Designing a minibinder against the flagellar protein FlgN

The target is the bacterial flagellar protein FlgN.

Target sequence: MPDSPTLLDLFAEDIGHANQLLQLVDEEFQALERRELPVLQQLLGAKQPLMQQLERNGRARAEILREAGVSLDREGLARYARERADGAELLARGDELGELLERCQQANLRNGRIIRANQASTGSLLNILRGQDAPSLYDSRGGTASSSRQRPLSQA

Starting binder sequence: SPKEEVESYKKLLKAIKENTLVSDDLYDEYEKRINKVDPEDPEAAKAVVIDFLEDLLEEFKELLEKRLGFFEN

A model of the two together, with the target as the first chain:
């Protein structure tokens, strides 16, 4: 009953998923640059199943390595591969997936920085507009605003 | 003048739309609101822009939350 995927099968599948995810993260970057929020929402929906598949397959790979009694990192994979005919391919596919996932992470961090920049500029403008009114001398963080730094020690 | 200040806030709302990530639906809602403000009430116009920015900040917070947890070791 050869229904269970091999470690090579799991790597190959996830290399495909990671390539698709990288493409979607790069399309997200383009949508951010063009301020196309509906496209951004669509891309978030398309990324979710790929991330779920990557997580499930990652757990499946971890189970294979755990049952073999090795660590769940590259050193463990190297030990698992050492006495196998397909060992060199296992290591190559694992390294390929790791590089793709790192690229996905870096692209995702780039996109997050764009969203945070928009959040920061919006927050700054909001503060400017609220500062045109009578400023609050108290905030919900116990008065840690600059006006609350005034010490009550200026008494004779 | 108060009328000129109201027009300035309307221009600001449009400038935010053009320079920030914002949905057409959110902008259209606030465009309708600011166009119904008394044209000589700049404080009401300002309040509409403030409300728009607050809703926009919430949208950015949600976008960032949906992207958390990706590729943790």
């Amino acid at each position: 009953m050869p229904d269970s995927p091999t470690l090579l099968d799991l790597f190959a599948e996830d290399i495909g998923h990671a390539n698709q995810l990288l493409q979607l993260v790069d399309e997200e970057f383009q949508a951010l640059e063009r301020r196309e929020l509906p496209v951004l929402q669509q891309l978030l929906g398309a990324k979710q199943p790929l991330m779920q598949q990557l997580e499930r397959n990652g757990r499946a790979r971890a189970e294979i390595l755990r049952e073999a009694g090795v660590s769940l990192d590259r050193e463990g994979l190297a030990r698992y591969a050492r006495e196998r005919a397909d060992g060199a391919e296992l290591l190559a596919r694992g390294d390929e997936l790791g590089e793709l996932l790192e690229r996905c992470q870096q692209a995702n961090l780039r996109n997050g920085r764009i969203i945070r920049a928009n959040q920061a500029s919006t927050g700054s403008l909001l503060n400017i507009l609220r500062g045109q009114d009578a400023p609050s001398l108290y905030d919900s963080r116990g008065g840690t605003a600059s006006s609350s730094r005034q010490r009550p020690l200026s008494q004779a | 003048s108060p009328k000129e200040e109201v027009e300035s806030y309307k221009k600001l709302l449009k400038a935010i739309k053009e320079n920030t990530l914002v949905s057409d639906d959110l902008y259209d809602e606030y465009e309708k609101r600011i166009n119904k403000v008394d044209p000589e009430d700049p404080e009401a116009a300002k309040a509409v822009v403030i409300d728009f920015l607050e809703d926009l900040l919430e949208e950015f917070k949600e976008l960032l939350e949906k992207r958390l947890g990706f590729f943790e070791n």

Every structure and outcome here is a model's prediction, and none comes from a laboratory measurement.

1. The binder receives Thr20Leu, Leu53Ala and Lys66Gln, which together are predicted to improve binding. In a binder loop, Thr20 only grazes the target, whereas Leu20 rests against target Asn118. In helix 3, Leu53 meets target Thr122, Leu125 and Leu126, while the smaller alanine keeps only Leu126. Gln66 touches target Leu44 as the lysine does, without the charge. Better loop packing or relief of crowding could explain the gain, but no single change can be credited. All three are carried forward.

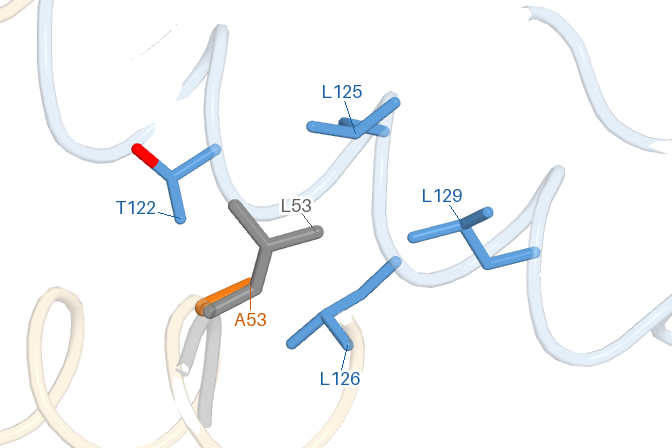
Leu53Ala beside target Thr122, Leu125, Leu126 and Leu129, with the old side chain gray, the new one orange and target residues blue. Throughout, dashed lines are the polar contacts of just the one model drawn; only those that persist from model to model count as bonds in the text.

2. Leu57Gln, in helix 3, leaves predicted binding about the same. The leucine lies against target Gln119, Thr122 and Gly123, and the glutamine retains only Thr122. This fairly polar patch seems not to require a hydrophobic partner. The best design so far keeps Leu57.

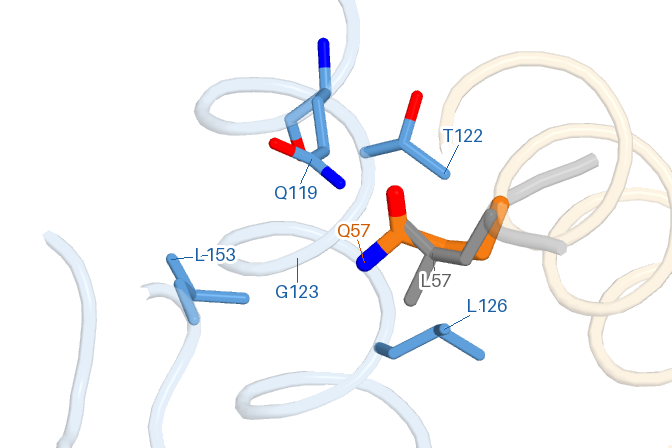
Leu57Gln with target Gln119, Thr122, Gly123 and Leu126.

3. Ile50Phe is predicted to impair binding. From helix 3, the isoleucine meets target Leu126 and Leu129. The phenylalanine keeps both and reaches Arg130, but binder Glu54 loses its packing against that arginine. The ring may be crowding a useful neighbor, so Ile50 stays.

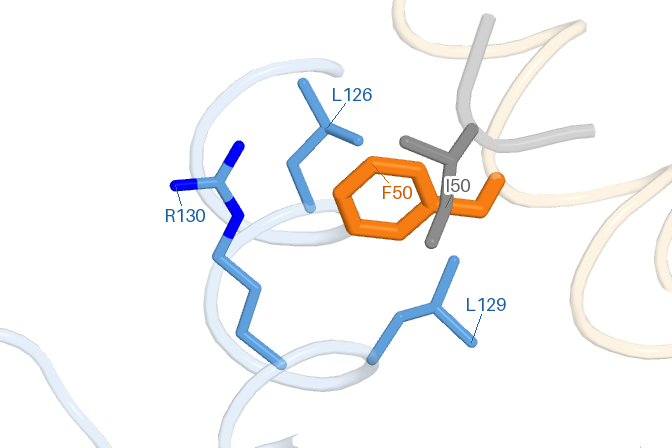
Ile50Phe with target Leu126, Leu129 and Arg130.

4. With Leu21Ile, in the binder loop, the prediction is for impaired binding. Both side chains touch target Leu32, Arg35, Leu37 and Asn118, and both residues hydrogen-bond to Asn118 through the backbone, so these contacts do not explain the loss. Isoleucine branches closer to the backbone, which might strain the fit. Leu21 is retained.

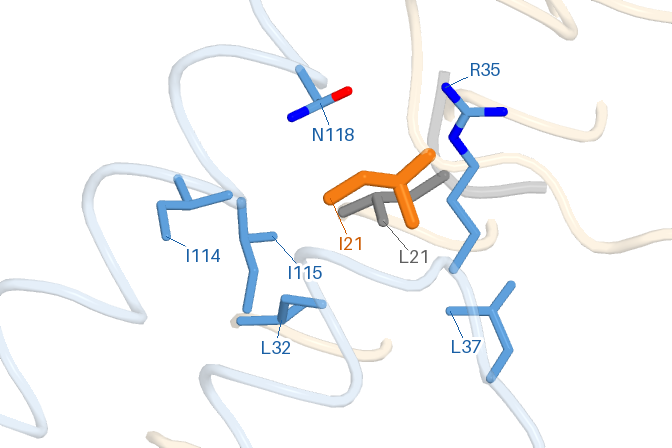
Leu21Ile among target Leu32, Arg35, Leu37 and Asn118.

5. Leu12Gln, Asn19Asp and Glu54Trp come together, and the combination is predicted to impair binding. In helix 1, Gln12 largely gives up the leucine's contact with target Leu125, and Asp19 loses a backbone hydrogen bond to target Arg35. In helix 3, Trp54 still touches target Leu126 but lacks the glutamate's packing and salt bridge with Arg130. Any of these losses could matter, and none of the changes is kept.

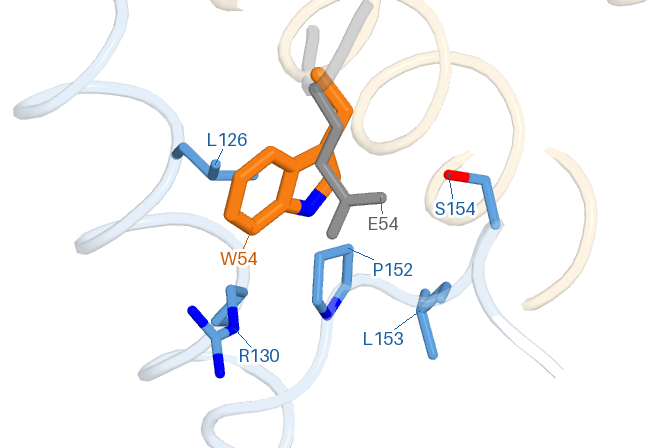
Glu54Trp with target Leu126, Arg130 and Leu153.

6. Combining Leu21Phe, Glu54Leu and Glu72Asp is predicted to impair binding severely. Phe21 keeps the leucine's contacts and adds target Ile114, though its ring may be too bulky for the site. Leu54 holds on to target Leu126 but loses Arg130. Position 72, in the binder's tail, has no steady contact with either side chain. The first two changes are the likelier causes, and the best design so far stands.

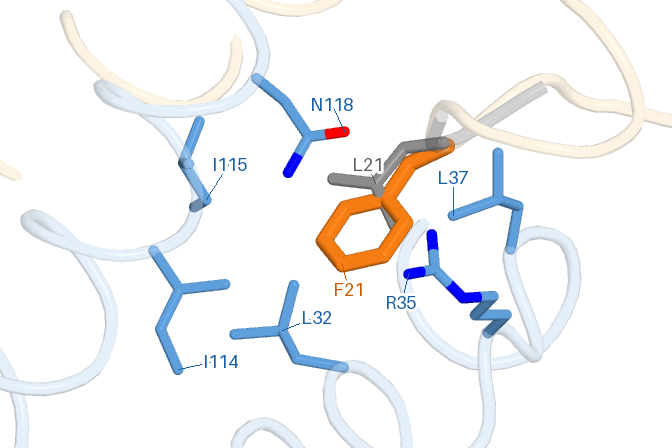
Leu21Phe among target Leu32, Arg35, Leu37, Ile114 and Asn118.

7. A large predicted impairment of binding follows Ser8Gln and Leu21Val. Neither side chain at position 8, in helix 1, touches the target steadily. Val21 preserves the backbone hydrogen bond to target Asn118 but no longer reaches Leu37. Taken with the isoleucine and phenylalanine variants, this suggests that the site prefers leucine's particular length and shape, although Gln8 may contribute. Both changes are dropped.

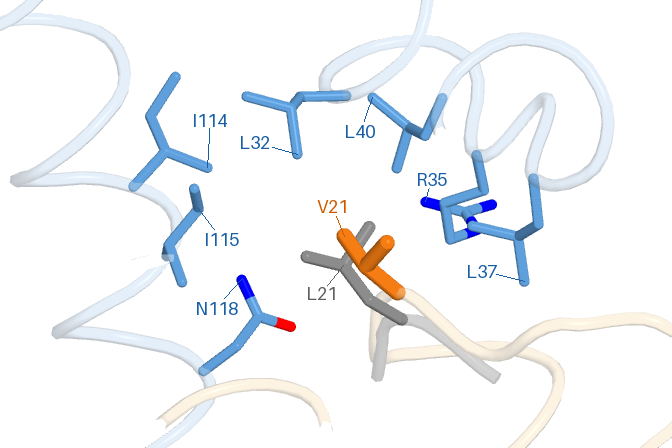
Leu21Val among target Leu32, Arg35, Leu37 and Asn118.

8. Glu5Met makes little difference to predicted binding. Near the start of helix 1, neither side chain has a steady target contact, so the added hydrophobic surface apparently finds nothing to cover. Glu5 remains.

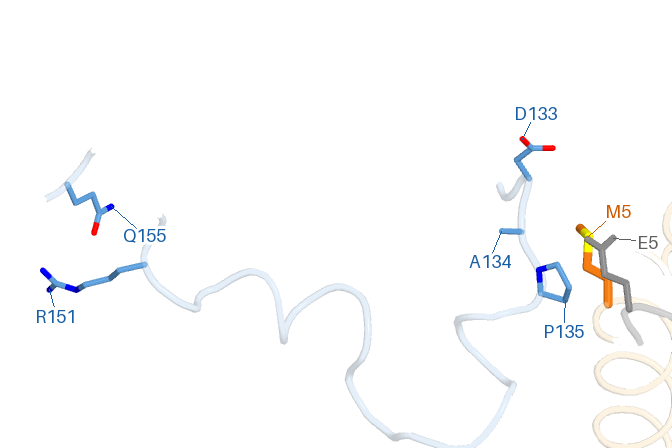
Glu5Met with target Asp133, Pro135, Arg151 and Gln155.

9. Leu20Tyr, Leu56Phe and Phe71Trp are jointly predicted to impair binding greatly. Beforehand, Leu20 meets target Asn118, Leu56 in helix 3 brushes target Thr122, and Phe71 in the tail lies against the target's Leu21, Cys104, Gln105 and Asn108. The variant cannot be placed reliably on the target, so its contacts are unknown. Each change adds bulk, making crowding plausible but unproven. None is adopted.

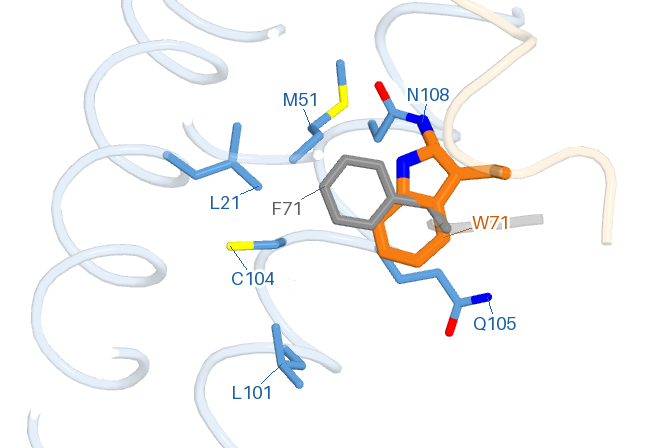
Phe71Trp with target Leu21, Cys104, Gln105 and Asn108.

10. Phe60Glu, in helix 3, is predicted to improve binding. The phenylalanine contacts target Ile115, Asn118 and Gln119. Glutamate lets go of Ile115, stays against the two amide side chains and forms a hydrogen bond to Thr122. A slimmer, flexible side chain may fit this partly polar surface better than a ring, and the hydrogen bond may help. Glu60 joins the best design so far.

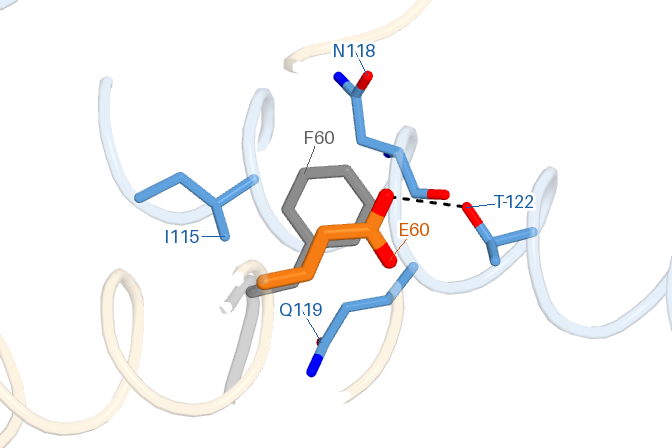
Phe60Glu with target Ile115, Asn118, Gln119 and Thr122.

11. Predicted binding holds roughly steady with Glu18Thr and Glu54Gln. Position 18, in helix 1, hydrogen-bonds to target Arg35 through its backbone, which threonine does equally. Gln54 loses the salt bridge but still lies along target Leu126 and Arg130. This suggests that a long, polar side chain matters more here than the charge itself. Neither change is carried forward.

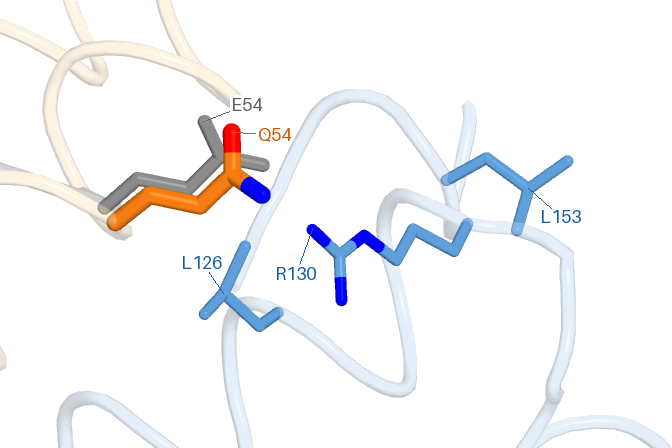
Glu54Gln with target Leu126, Arg130 and Leu153.

12. On its own, Glu54Ile is predicted to impair binding sharply. The glutamate contacts target Leu126 and Arg130, but the isoleucine variant has no dependable placement from which to read contacts. A short, branched, nonpolar side chain is probably a poor partner for the arginine, consistent with the loss of that contact in the tryptophan and leucine variants. Glu54 stays.

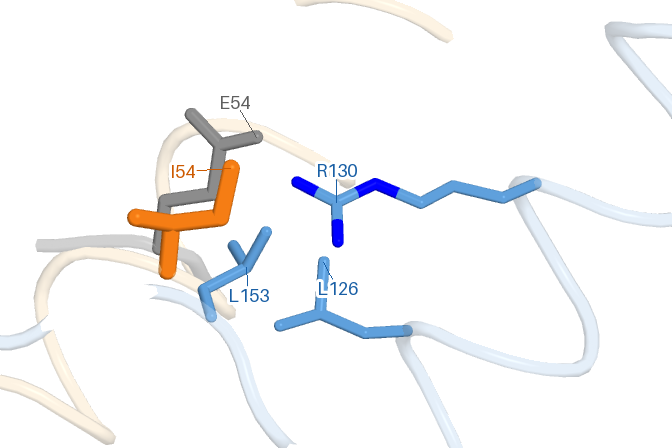
Glu54Ile, with the variant laid onto the earlier design's pose, near target Leu126, Arg130 and Leu153.

13. Glu59Asn and Leu63Ile, both in helix 3, bring a large predicted impairment of binding. Position 59 has no steady contact before or after. Ile63 keeps the leucine's contact with target Ile115 and adds Leu40 and Leu44, while binder Gln66 loses Leu44 and binder Arg67 loses its backbone hydrogen bond to target Asn108. The helix may be seated differently, since both new residues favor helices less than those they replace, but the cause is not isolated. Both are discarded.

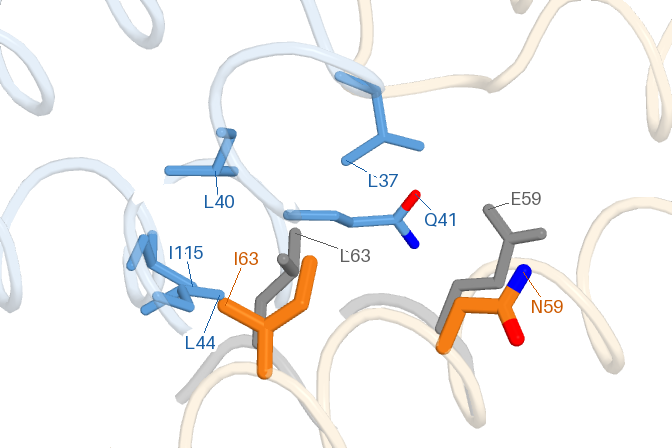
Leu63Ile and Glu59Asn with target Leu40, Leu44 and Ile115.

14. Glu60Asp is predicted to impair binding markedly. Aspartate has the same charge but is one carbon shorter. It still touches target Gln119, yet loses the hydrogen bond to Thr122 and trades packing against Asn118 for a hydrogen bond to it. Negative charge is evidently not enough, and aspartate's shorter reach or weaker helix preference may be responsible. Glu60 is retained.

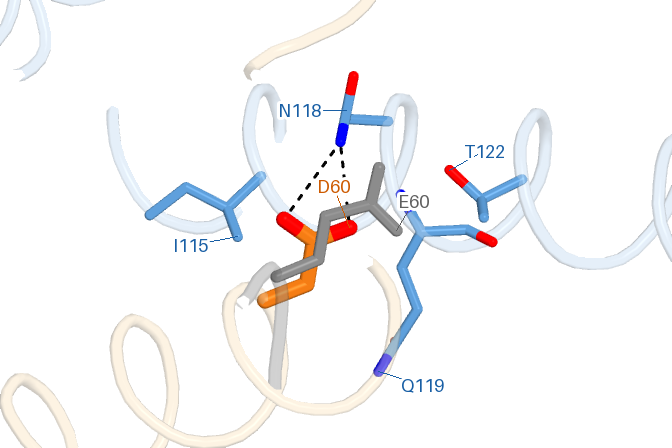
Glu60Asp with target Ile115, Asn118, Gln119 and Thr122.

15. The pair Glu58Lys and Phe71Met is predicted to impair binding. Position 58, in helix 3, has no steady target contact with either charge. Phe71 only skims target Asn108 in the best design so far, whereas Met71 settles against Cys104, Gln105 and Asn108. These added contacts do not account for the loss, and neither change is kept.

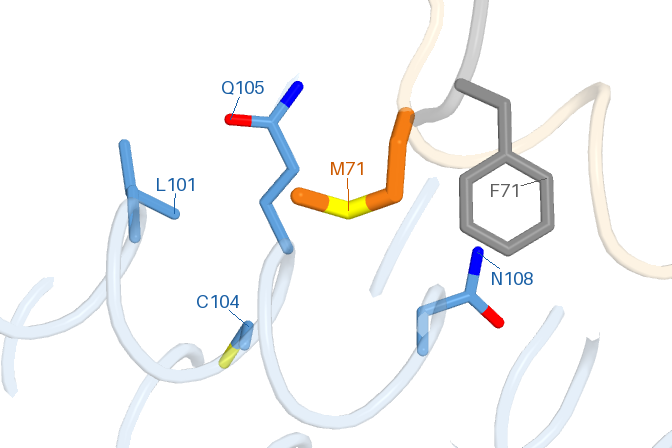
Phe71Met, with the old binder laid onto the new pose, near target Leu101, Cys104, Gln105 and Asn108.

16. Glu43Arg and Leu57Met, both in helix 3, leave predicted binding essentially unchanged. Arg43 removes a negative charge close to target Asp133 but forms no steady contact. Met57 keeps target Thr122 and gives up Leu126. The effects could cancel, although the earlier glutamine also suggests that position 57 is tolerant. The best design so far is unaltered.

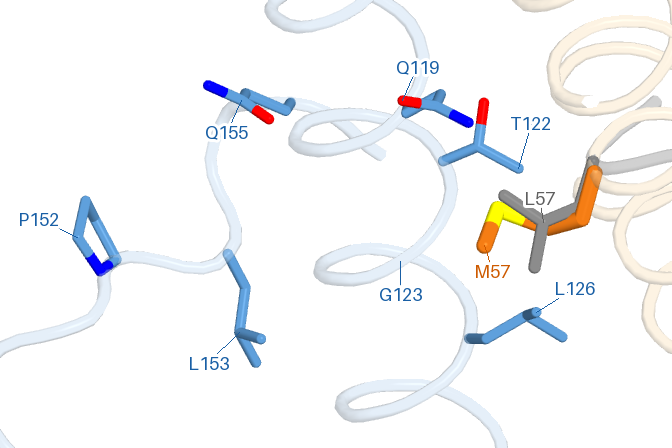
Leu57Met with target Gln119, Thr122, Gly123 and Leu126.

17. Glu60Leu and Arg67Val, both in helix 3, are together predicted to improve binding. Leu60 gives up the hydrogen bond to target Thr122 but regains Ile115 while keeping Asn118 and Gln119, so that bond appears dispensable. Arg67 forms a salt bridge with target Glu28 but also sits near the positive Lys47. Valine removes both the attraction and the repulsion, nestles against target Glu28, Asn111 and Ile115, and hydrogen-bonds through its backbone to Lys47 as well as Asn108. Closer packing around Ile115 and relief of repulsion may both help, but their shares cannot be separated. Both changes are kept.

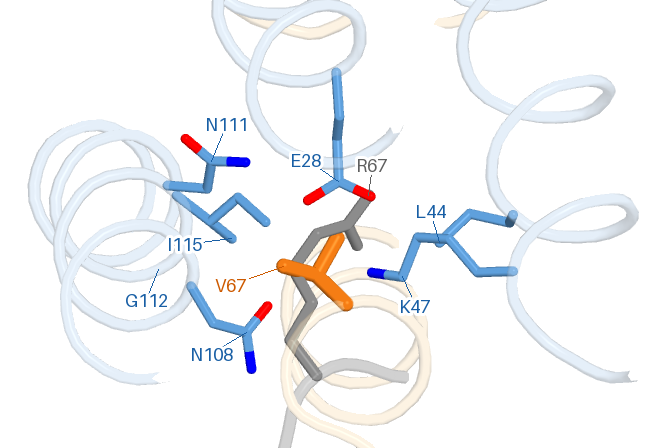
Arg67Val with target Glu28, Lys47, Asn108, Asn111 and Ile115.

The design from trial 17 is the best overall. It carries Thr20Leu, Leu53Ala, Phe60Leu, Lys66Gln and Arg67Val, has a confidently modelled interface, and is predicted to bind far better than the starting design.

Final binder sequence: SPKEEVESYKKLLKAIKENLLVSDDLYDEYEKRINKVDPEDPEAAKAVVIDFAEDLLEELKELLEQVLGFFEN

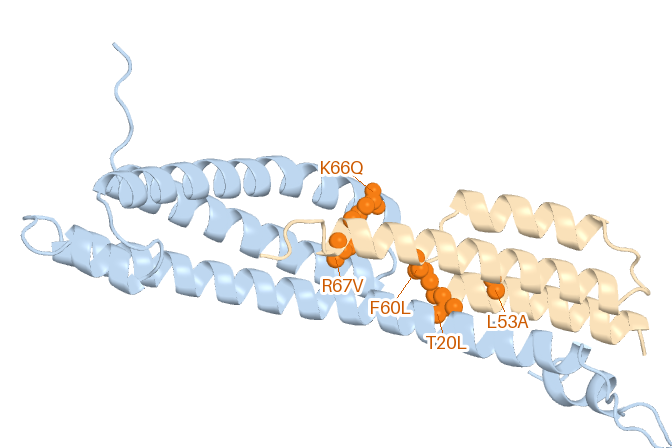
The final complex, with the target pale blue, the binder pale orange and the side chains that differ from the start as orange spheres.

For FlgN, the predictions favor a binder whose helix 3 follows the target helix from Asn108 to Arg130, mostly with small or medium aliphatic side chains. Binder Leu60, Leu63, Leu64 and Val67 surround target Ile115, while Ile50 and Ala53 meet target Leu126, with Ile50 also covering Leu129. Position 54 is best left long and polar, glutamate or glutamine, beside target Arg130. Position 60 appears to need reach without a ring, as leucine or glutamate provides.

In the binder loop, the predictions favor leucine at position 21, against target Leu32, Arg35 and Leu37, with its backbone bonded to Asn118. Leu20 supports it, and binder Leu12 and Ile16 cover target Leu125. Positions 5 and 57 seem more forgiving.

The predictions argue against phenylalanine at 50, isoleucine at 21 or 54, and aspartate at 60. Less certainly, because these came with other changes, they disfavor valine or phenylalanine at 21, leucine or tryptophan at 54, isoleucine at 63, and larger aromatics at 20, 56 and 71. On this target, a side chain's shape seems to count for more than the extra residues it can touch.